User: An arginine sits on a loop of my target, a DUF2141 domain-containing protein from Bacteroidota, next to a strand surface rich in nonpolar side chains. I have a 91-residue helical minibinder facing this site.

Target: MTSIKTTYNKNSKTLLLSFVILFFSFFSYAQESNTYNVTVTINNVKNSNGVVLLGLHNNTTFMKTKALKNVKSKIEDNKIHITFKDVKPGDYAIMAVHDENENNRMDFDSSGMPKESYGMSNNPMSYGPPQYGDAKFTVTDKDLKLNIRF

Starting binder: MEELMKELDELLDEFYKLMKEYKESKDPKEKKEIYEEMKKIYKEAKEVMDKINKEAPDDPGIITTMMMHEAVMQTSLSAMKKEEEEEEANQ

Co-folded model of the target and the binder:
Amino acid sequence: MTSIKTTYNKNSKTLLLSFVILFFSFFSYAQESNTYNVTVTINNVKNSNGVVLLGLHNNTTFMKTKALKNVKSKIEDNKIHITFKDVKPGDYAIMAVHDENENNRMDFDSSGMPKESYGMSNNPMSYGPPQYGDAKFTVTDKDLKLNIRF
Amino acid sequence: MEELMKELDELLDEFYKLMKEYKESKDPKEKKEIYEEMKKIYKEAKEVMDKINKEAPDDPGIITTMMMHEAVMQTSLSAMKKEEEEEEANQ
């Protein structure tokens, strides 16, 4: 009677501990980094000439030439629809520009105003240097869809 | 390429530093001198951007960043030009 109870209790504790270890291992495995898609639409491109250029940035790359991911998009019906794939959870900003003549430069009118459109995530309405905090968005646990206005 | 991008980053940092000093200054002569220096820096930055475009492959991230800075710098200088012309007209 006592030996059977002791053996049963040992086997039950061993089975329970093994089951808990298997759950923790499975839970830890399920928490490996996931990536998500960030889809960007721009519905108000001035015309369908040239391309739209987009850069995905984080805090350290914002306003630097080396973005994390880049897309060049053709324009169809004055709109673009593109996807940044394989984006890890974190904070980001997107910069976009319409390069109408594909000269890789901003063109200006006689008054010194830009002829090509540009924009950022969150569509901030600030004058002066772009600010990461104004453009910042967060990828957490699902795909995102963003609209940028030119 | 890395050297040109570093040179551009330094010119941009100086431009935006001077833009802050322009906004904070109360001396019209000092503001005029800052504005003239900012015009010089912008010209130099455009020359570096031209060199980057000649050396860089078609890289959307580089191009996007350069075009954004051009837009900001030119728009800021256009606003300052109007301010400097108004100051001269009041003399």

Expert: That arginine is the target's R105, and the binder's third helix runs past it. The structures and binding effects here, however plausible, are computed rather than measured. Each candidate is compared with the parent, the best design so far.

User: Binder loop residue D58 has no steady contact, and D59 grazes target N70. Determine whether predicted binding rises after D58->E and D59->E.

Expert: No, it stays about flat, and the parent stands. E58 finds no steady partner. E59 forms a salt bridge with target K66, but such a pairing may be worth little on a flexible loop.

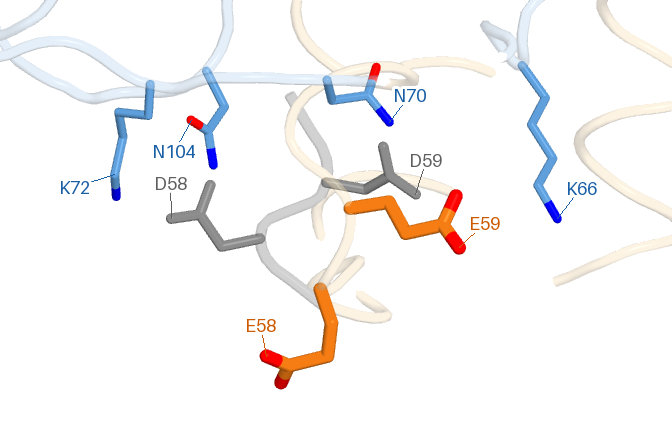
D58->E and D59->E near target K66, N70, K72 and N104, with old side chains gray, new ones orange and target residues blue. In every panel, a dashed line is a polar contact in that particular model; some don't hold up in repeat predictions, and the text doesn't count them.

User: In helix 3, A71 touches target M106 and Y118, and S78 brushes G112. Would the A71->W, S78->T candidate bind less well than the parent?

Expert: No, it is predicted to bind about as well, and is not kept. W71 also reaches target P114, while T78 stays marginal. There seems to be room for a large ring, without evident reward.

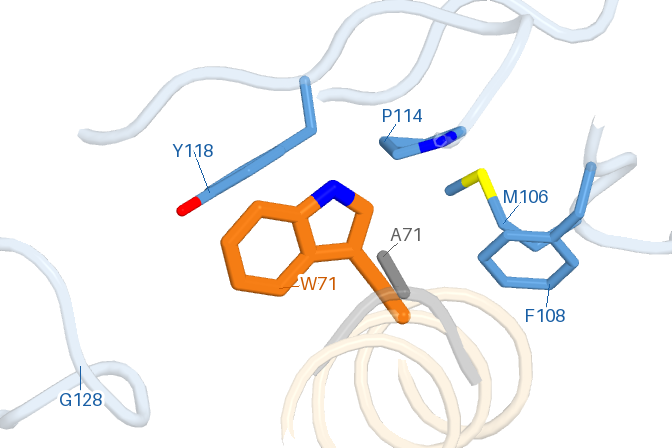
A71->W beside target M106, F108, P114 and Y118.

User: Loop residue P60 rests on target N70 and K72, and Q74 in helix 3 on F108. Should I expect P60->N and Q74->H to leave binding intact, or change it?

Expert: Change it for the better, by prediction, making this the parent. N60 only skims target N70, while H74 meets both F108 and G112. Its ring may suit the aromatic neighbor, though neither mutation can be credited separately.

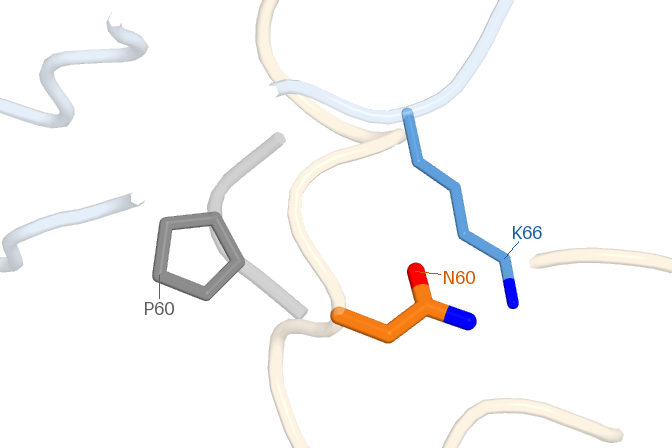
P60->N near target K66, with the old binder overlaid on the new pose.

User: H69 in helix 3 touches target M63 and hydrogen-bonds to its backbone. Does predicted binding rise after H69->N?

Expert: Yes, it rises, and N69 is carried forward. It keeps both interactions, and binder T65 gains contact with target K64 and T65. The smaller amide probably lets the helix settle against that loop.

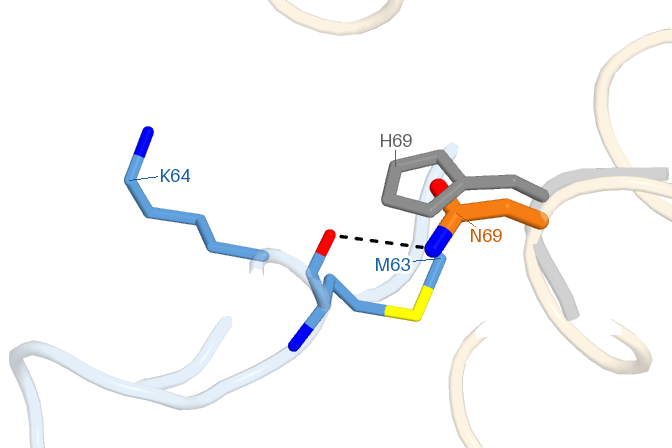
H69->N beside target M63 and K64.

User: M67 in helix 3 lies against target V97, D99, N104, R105 and M106, while S78 grazes S111 and G112. Would M67->Q with S78->Y bind less well?

Expert: Yes, far less well in the model, so both are dropped. Q67 hydrogen-bonds to the backbone of target N104 and R105 but leaves V97, D99 and M106. Y78 meets target G112, M113 and P114. Lost nonpolar contact at 67 is a plausible cause, though the tyrosine could contribute.

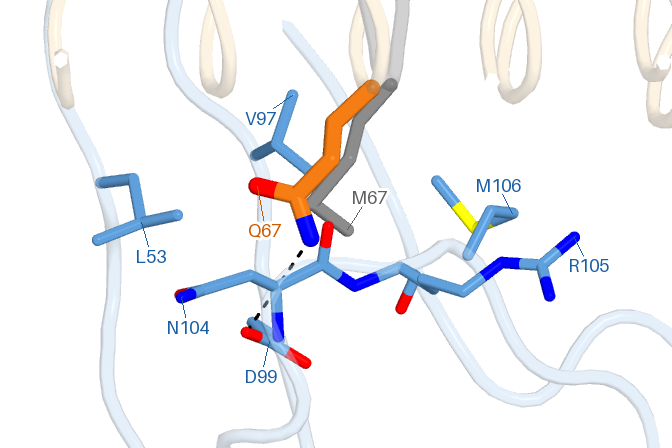
M67->Q among target V97, D99, N104, R105 and M106.

User: M19 in helix 1 touches target P129. Should I expect M19->L to leave binding intact?

Expert: Yes, predicted binding is essentially intact, and the parent stays. Leucine touches the same proline, which seems to accept either nonpolar side chain.

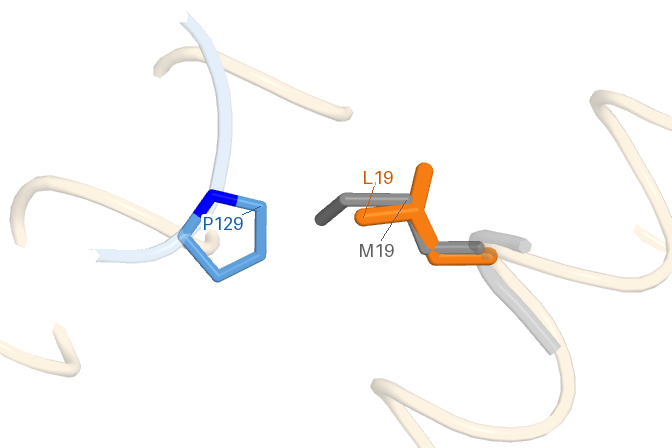
M19->L beside target P129.

User: In this parent, binder D59 pairs with target K66. E70 in helix 3 forms a salt bridge with target R105, hydrogen-bonds to the M106 backbone, and touches M106 and F108. Determine whether binding rises after D59->L and E70->A.

Expert: No, the prediction falls sharply, and neither is kept. L59 has no steady contact, and A70 only brushes target M106 and F108. Removing both acids removes their salt bridges and the backbone bond, which likely explains the drop.

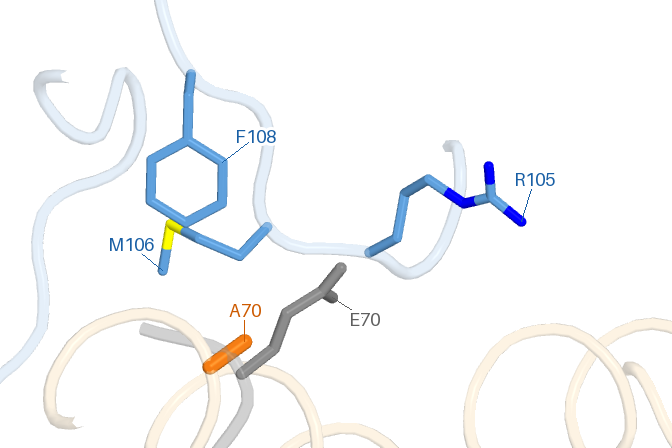
E70->A near target R105, M106 and F108.

User: Binder T65, in helix 3, touches target M63, K64 and T65, hydrogen-bonding to the last one's backbone. Would T65->L with E70->R, replacing the partner of target R105, bind less well?

Expert: Yes, it is predicted to bind far less well, and the parent stands. L65 keeps those neighbors but has no hydroxyl for the bond. R70 puts positive charge beside target R105, probably turning attraction into repulsion.

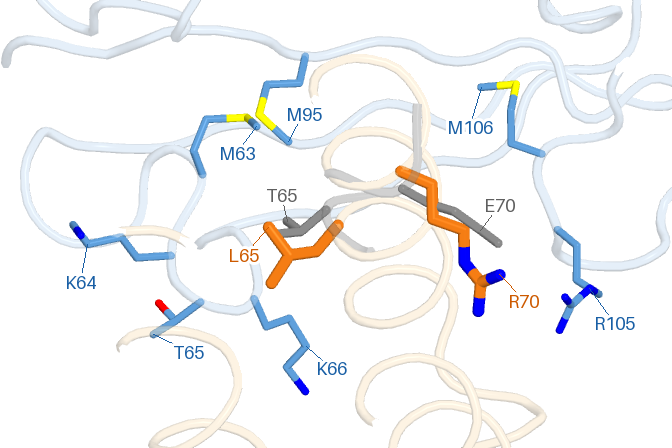
T65->L and E70->R with target M63, K64, T65, R105 and M106.

User: Should I expect T65->L alone, at that same target loop, to leave binding intact or change it?

Expert: Change it for the worse, by prediction, so threonine stays. Its hydrogen bond disappears, as do binder G61's backbone bond to target A67 and binder I62's contact with target T65. The hydroxyl seems to help seat this stretch. The milder loss suggests that R70 adds harm of its own in the double mutant.

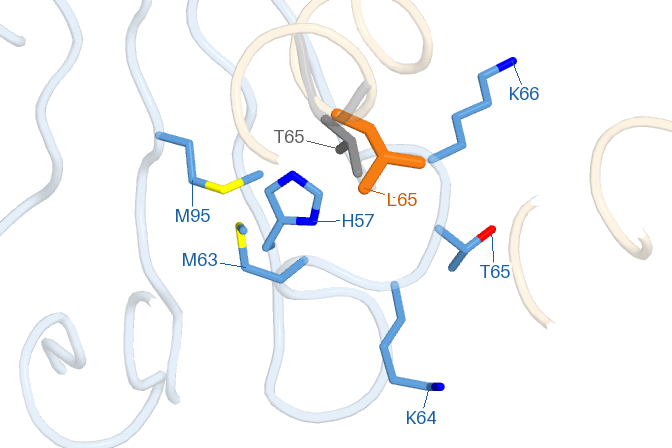
T65->L beside target H57, M63, K64 and T65.

User: In helix 3, T64 touches target L53, M95 and V97, and M68 touches M63, M95, V97 and Y118. Does predicted binding rise after T64->E and M68->I?

Expert: Yes, it rises, and this becomes the parent. E64 hydrogen-bonds to target H57 while still lying along M95 and V97, and I68 keeps methionine's neighbors. The added bond and a less flexible nonpolar side chain could each help.

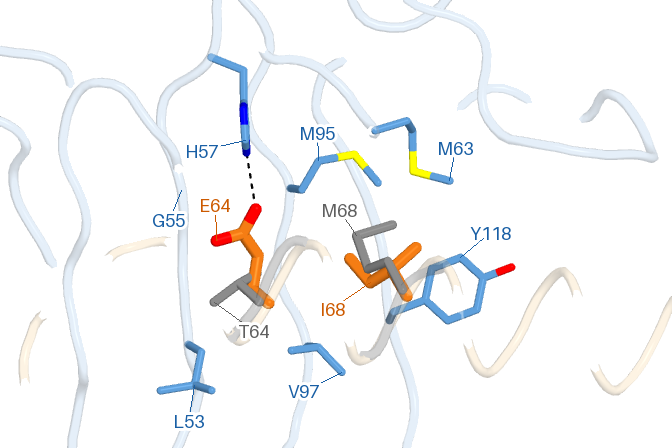
T64->E and M68->I against target H57, M63, M95, V97 and Y118.

User: Binder T65 still bonds to the target T65 backbone, and I68 sits in that nonpolar patch. Would T65->Y with I68->M bind less well?

Expert: Yes, less well in the model, so the parent stays. M68 touches the same residues as isoleucine. Y65 bonds to the target K64 backbone instead, and binder I62 loses target T65. The bulky ring may disturb the fit, though the reversion could also matter.

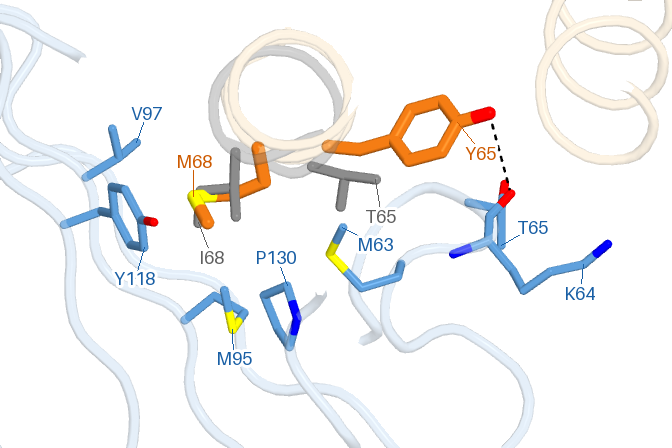
T65->Y and I68->M near target M63, K64, T65, M95, V97 and Y118.

User: D13 in helix 1 forms a salt bridge with target K64. Should I expect D13->E, with T65->Y again replacing the backbone-bonding threonine, to leave binding intact?

Expert: No, expect a change for the worse, and neither is kept. E13 preserves the bridge, while Y65 again bonds to target K64 and binder I62 again loses its contact. Tyrosine is common to both weakened candidates, making it the likelier cause.

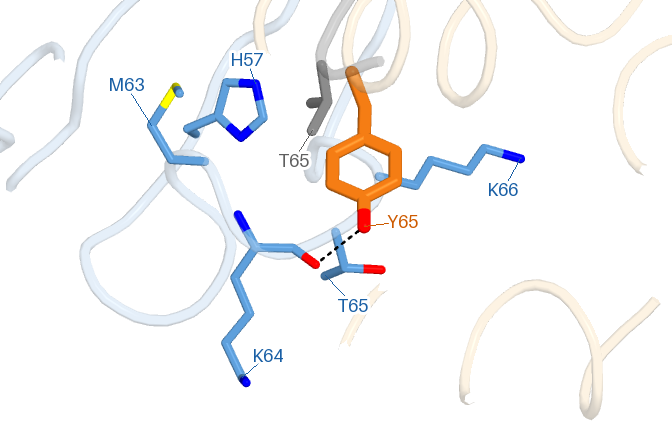
T65->Y beside target H57, M63, K64 and T65.

User: D50 in helix 2 pairs with target R105, and binder N69 bonds to the target M63 backbone. Determine whether binding rises after D50->P and N69->Y.

Expert: No, predicted binding falls steeply, and the parent stands. P50 only grazes target R105, and proline tends to disrupt helices. Y69 shifts its bond to the target K64 backbone, and binder D9 and D13 lose their bridges to that lysine. Either mutation could be responsible.

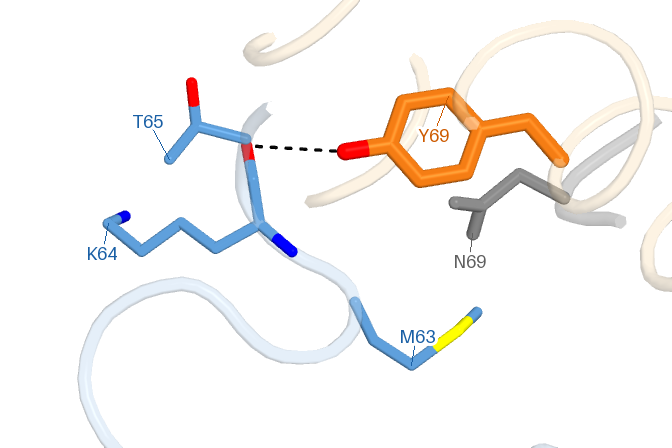
N69->Y near target M63, K64 and T65.

User: Y42 in helix 2 brushes target F108, and loop residue N60 brushes N70. Would Y42->W with N60->V bind less well?

Expert: Yes, the prediction is weaker, so both are dropped. W42 has no steady contact, V60 reaches target L53, N70 and K72, and binder T75 loses target P114. These mixed changes don't clearly explain the result.

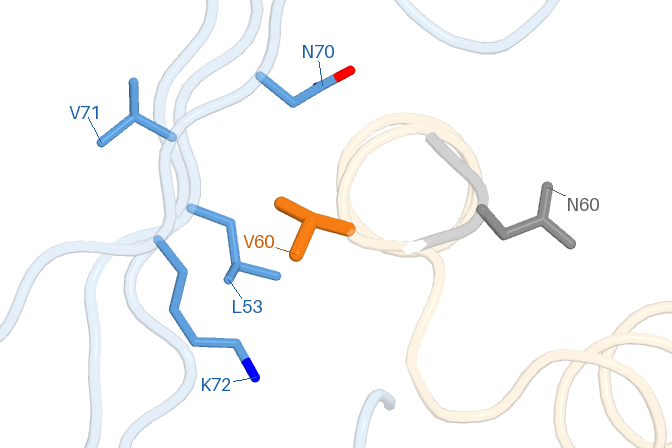
N60->V near target L53, N70, V71 and K72, with the old binder overlaid on the new pose.

User: Binder D59 now has no steady contact, while E70 still holds target R105 and the M106 backbone. Should I expect D59->S and E70->W to leave binding intact, or change it?

Expert: Change it, much for the worse in the model, and the parent stays. S59 has no steady contact either. W70 lies against target R105 and M106 without the salt bridge or backbone bond, so bulk appears to be no substitute for the carboxylate.

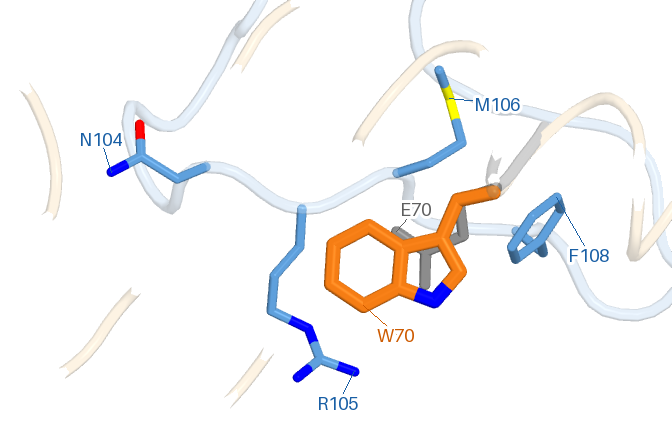
E70->W beside target N104, R105, M106 and F108.

User: Binder M67 touches target V97, D99, N104 and R105, and H74 touches F108 and G112. Does predicted binding rise after M67->W and H74->M?

Expert: No, it falls, and neither is kept. M74 keeps histidine's neighbors, and W67 adds target H98, M106 and E116. However, binder N53 and E70 lose their bonds to the backbone of target N104 and M106. The large ring may crowd that loop, although its effect isn't isolated.

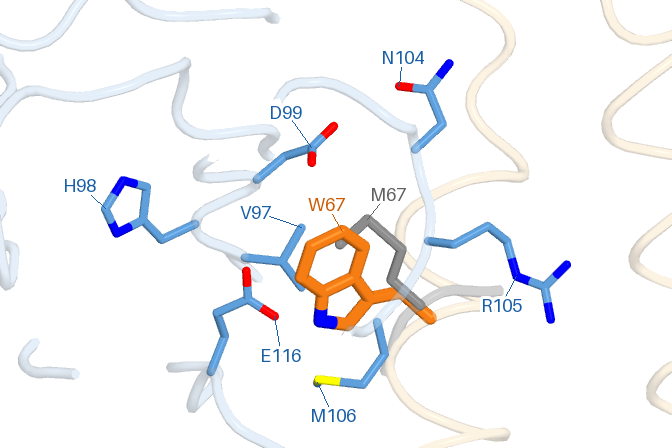
M67->W among target V97, H98, D99, N104, R105, M106 and E116.

User: Which design comes out best, and what does this target want?

Expert: The best carries P60->N, T64->E, M68->I, H69->N and Q74->H. It is predicted to bind far better than the start, with a confidently modelled interface.

Final binder: MEELMKELDELLDEFYKLMKEYKESKDPKEKKEIYEEMKKIYKEAKEVMDKINKEAPDDNGIIETMMINEAVMHTSLSAMKKEEEEEEANQ

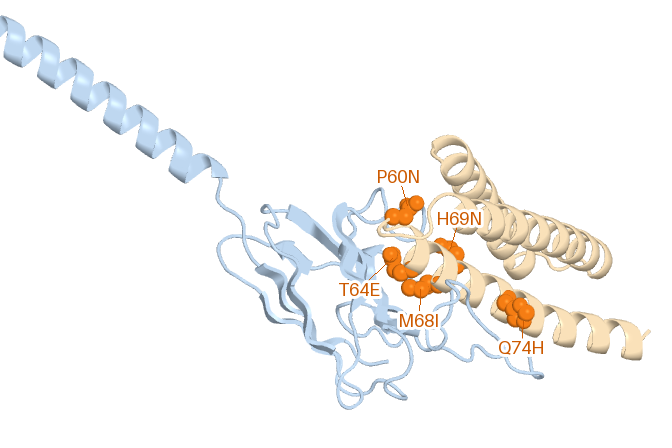
The final complex, with the target pale blue, the binder pale orange and side chains that differ from the start as orange spheres.

The predictions favor an interface carried by helix 3. Glutamate at 70 meets target R105 and the M106 backbone, while small polar threonine at 65 and asparagine at 69 bond to the backbone of the target's M63 to T65 loop. Nonpolar M67 and I68 cover the patch around target V97, with E64 reaching H57 and H74 meeting F108. From the other helices, acids at 9, 13 and 50 pair with target K64 and R105.

The predictions disfavor losing or reversing the charge at binder position 70, and putting leucine or tyrosine at 65. Less certainly, since each comes with a second mutation, they disfavor glutamine or tryptophan at 67, tyrosine at 69 and proline at 50. Extra contact appears to be worth little here when it costs hydrogen bonds to the target's backbone.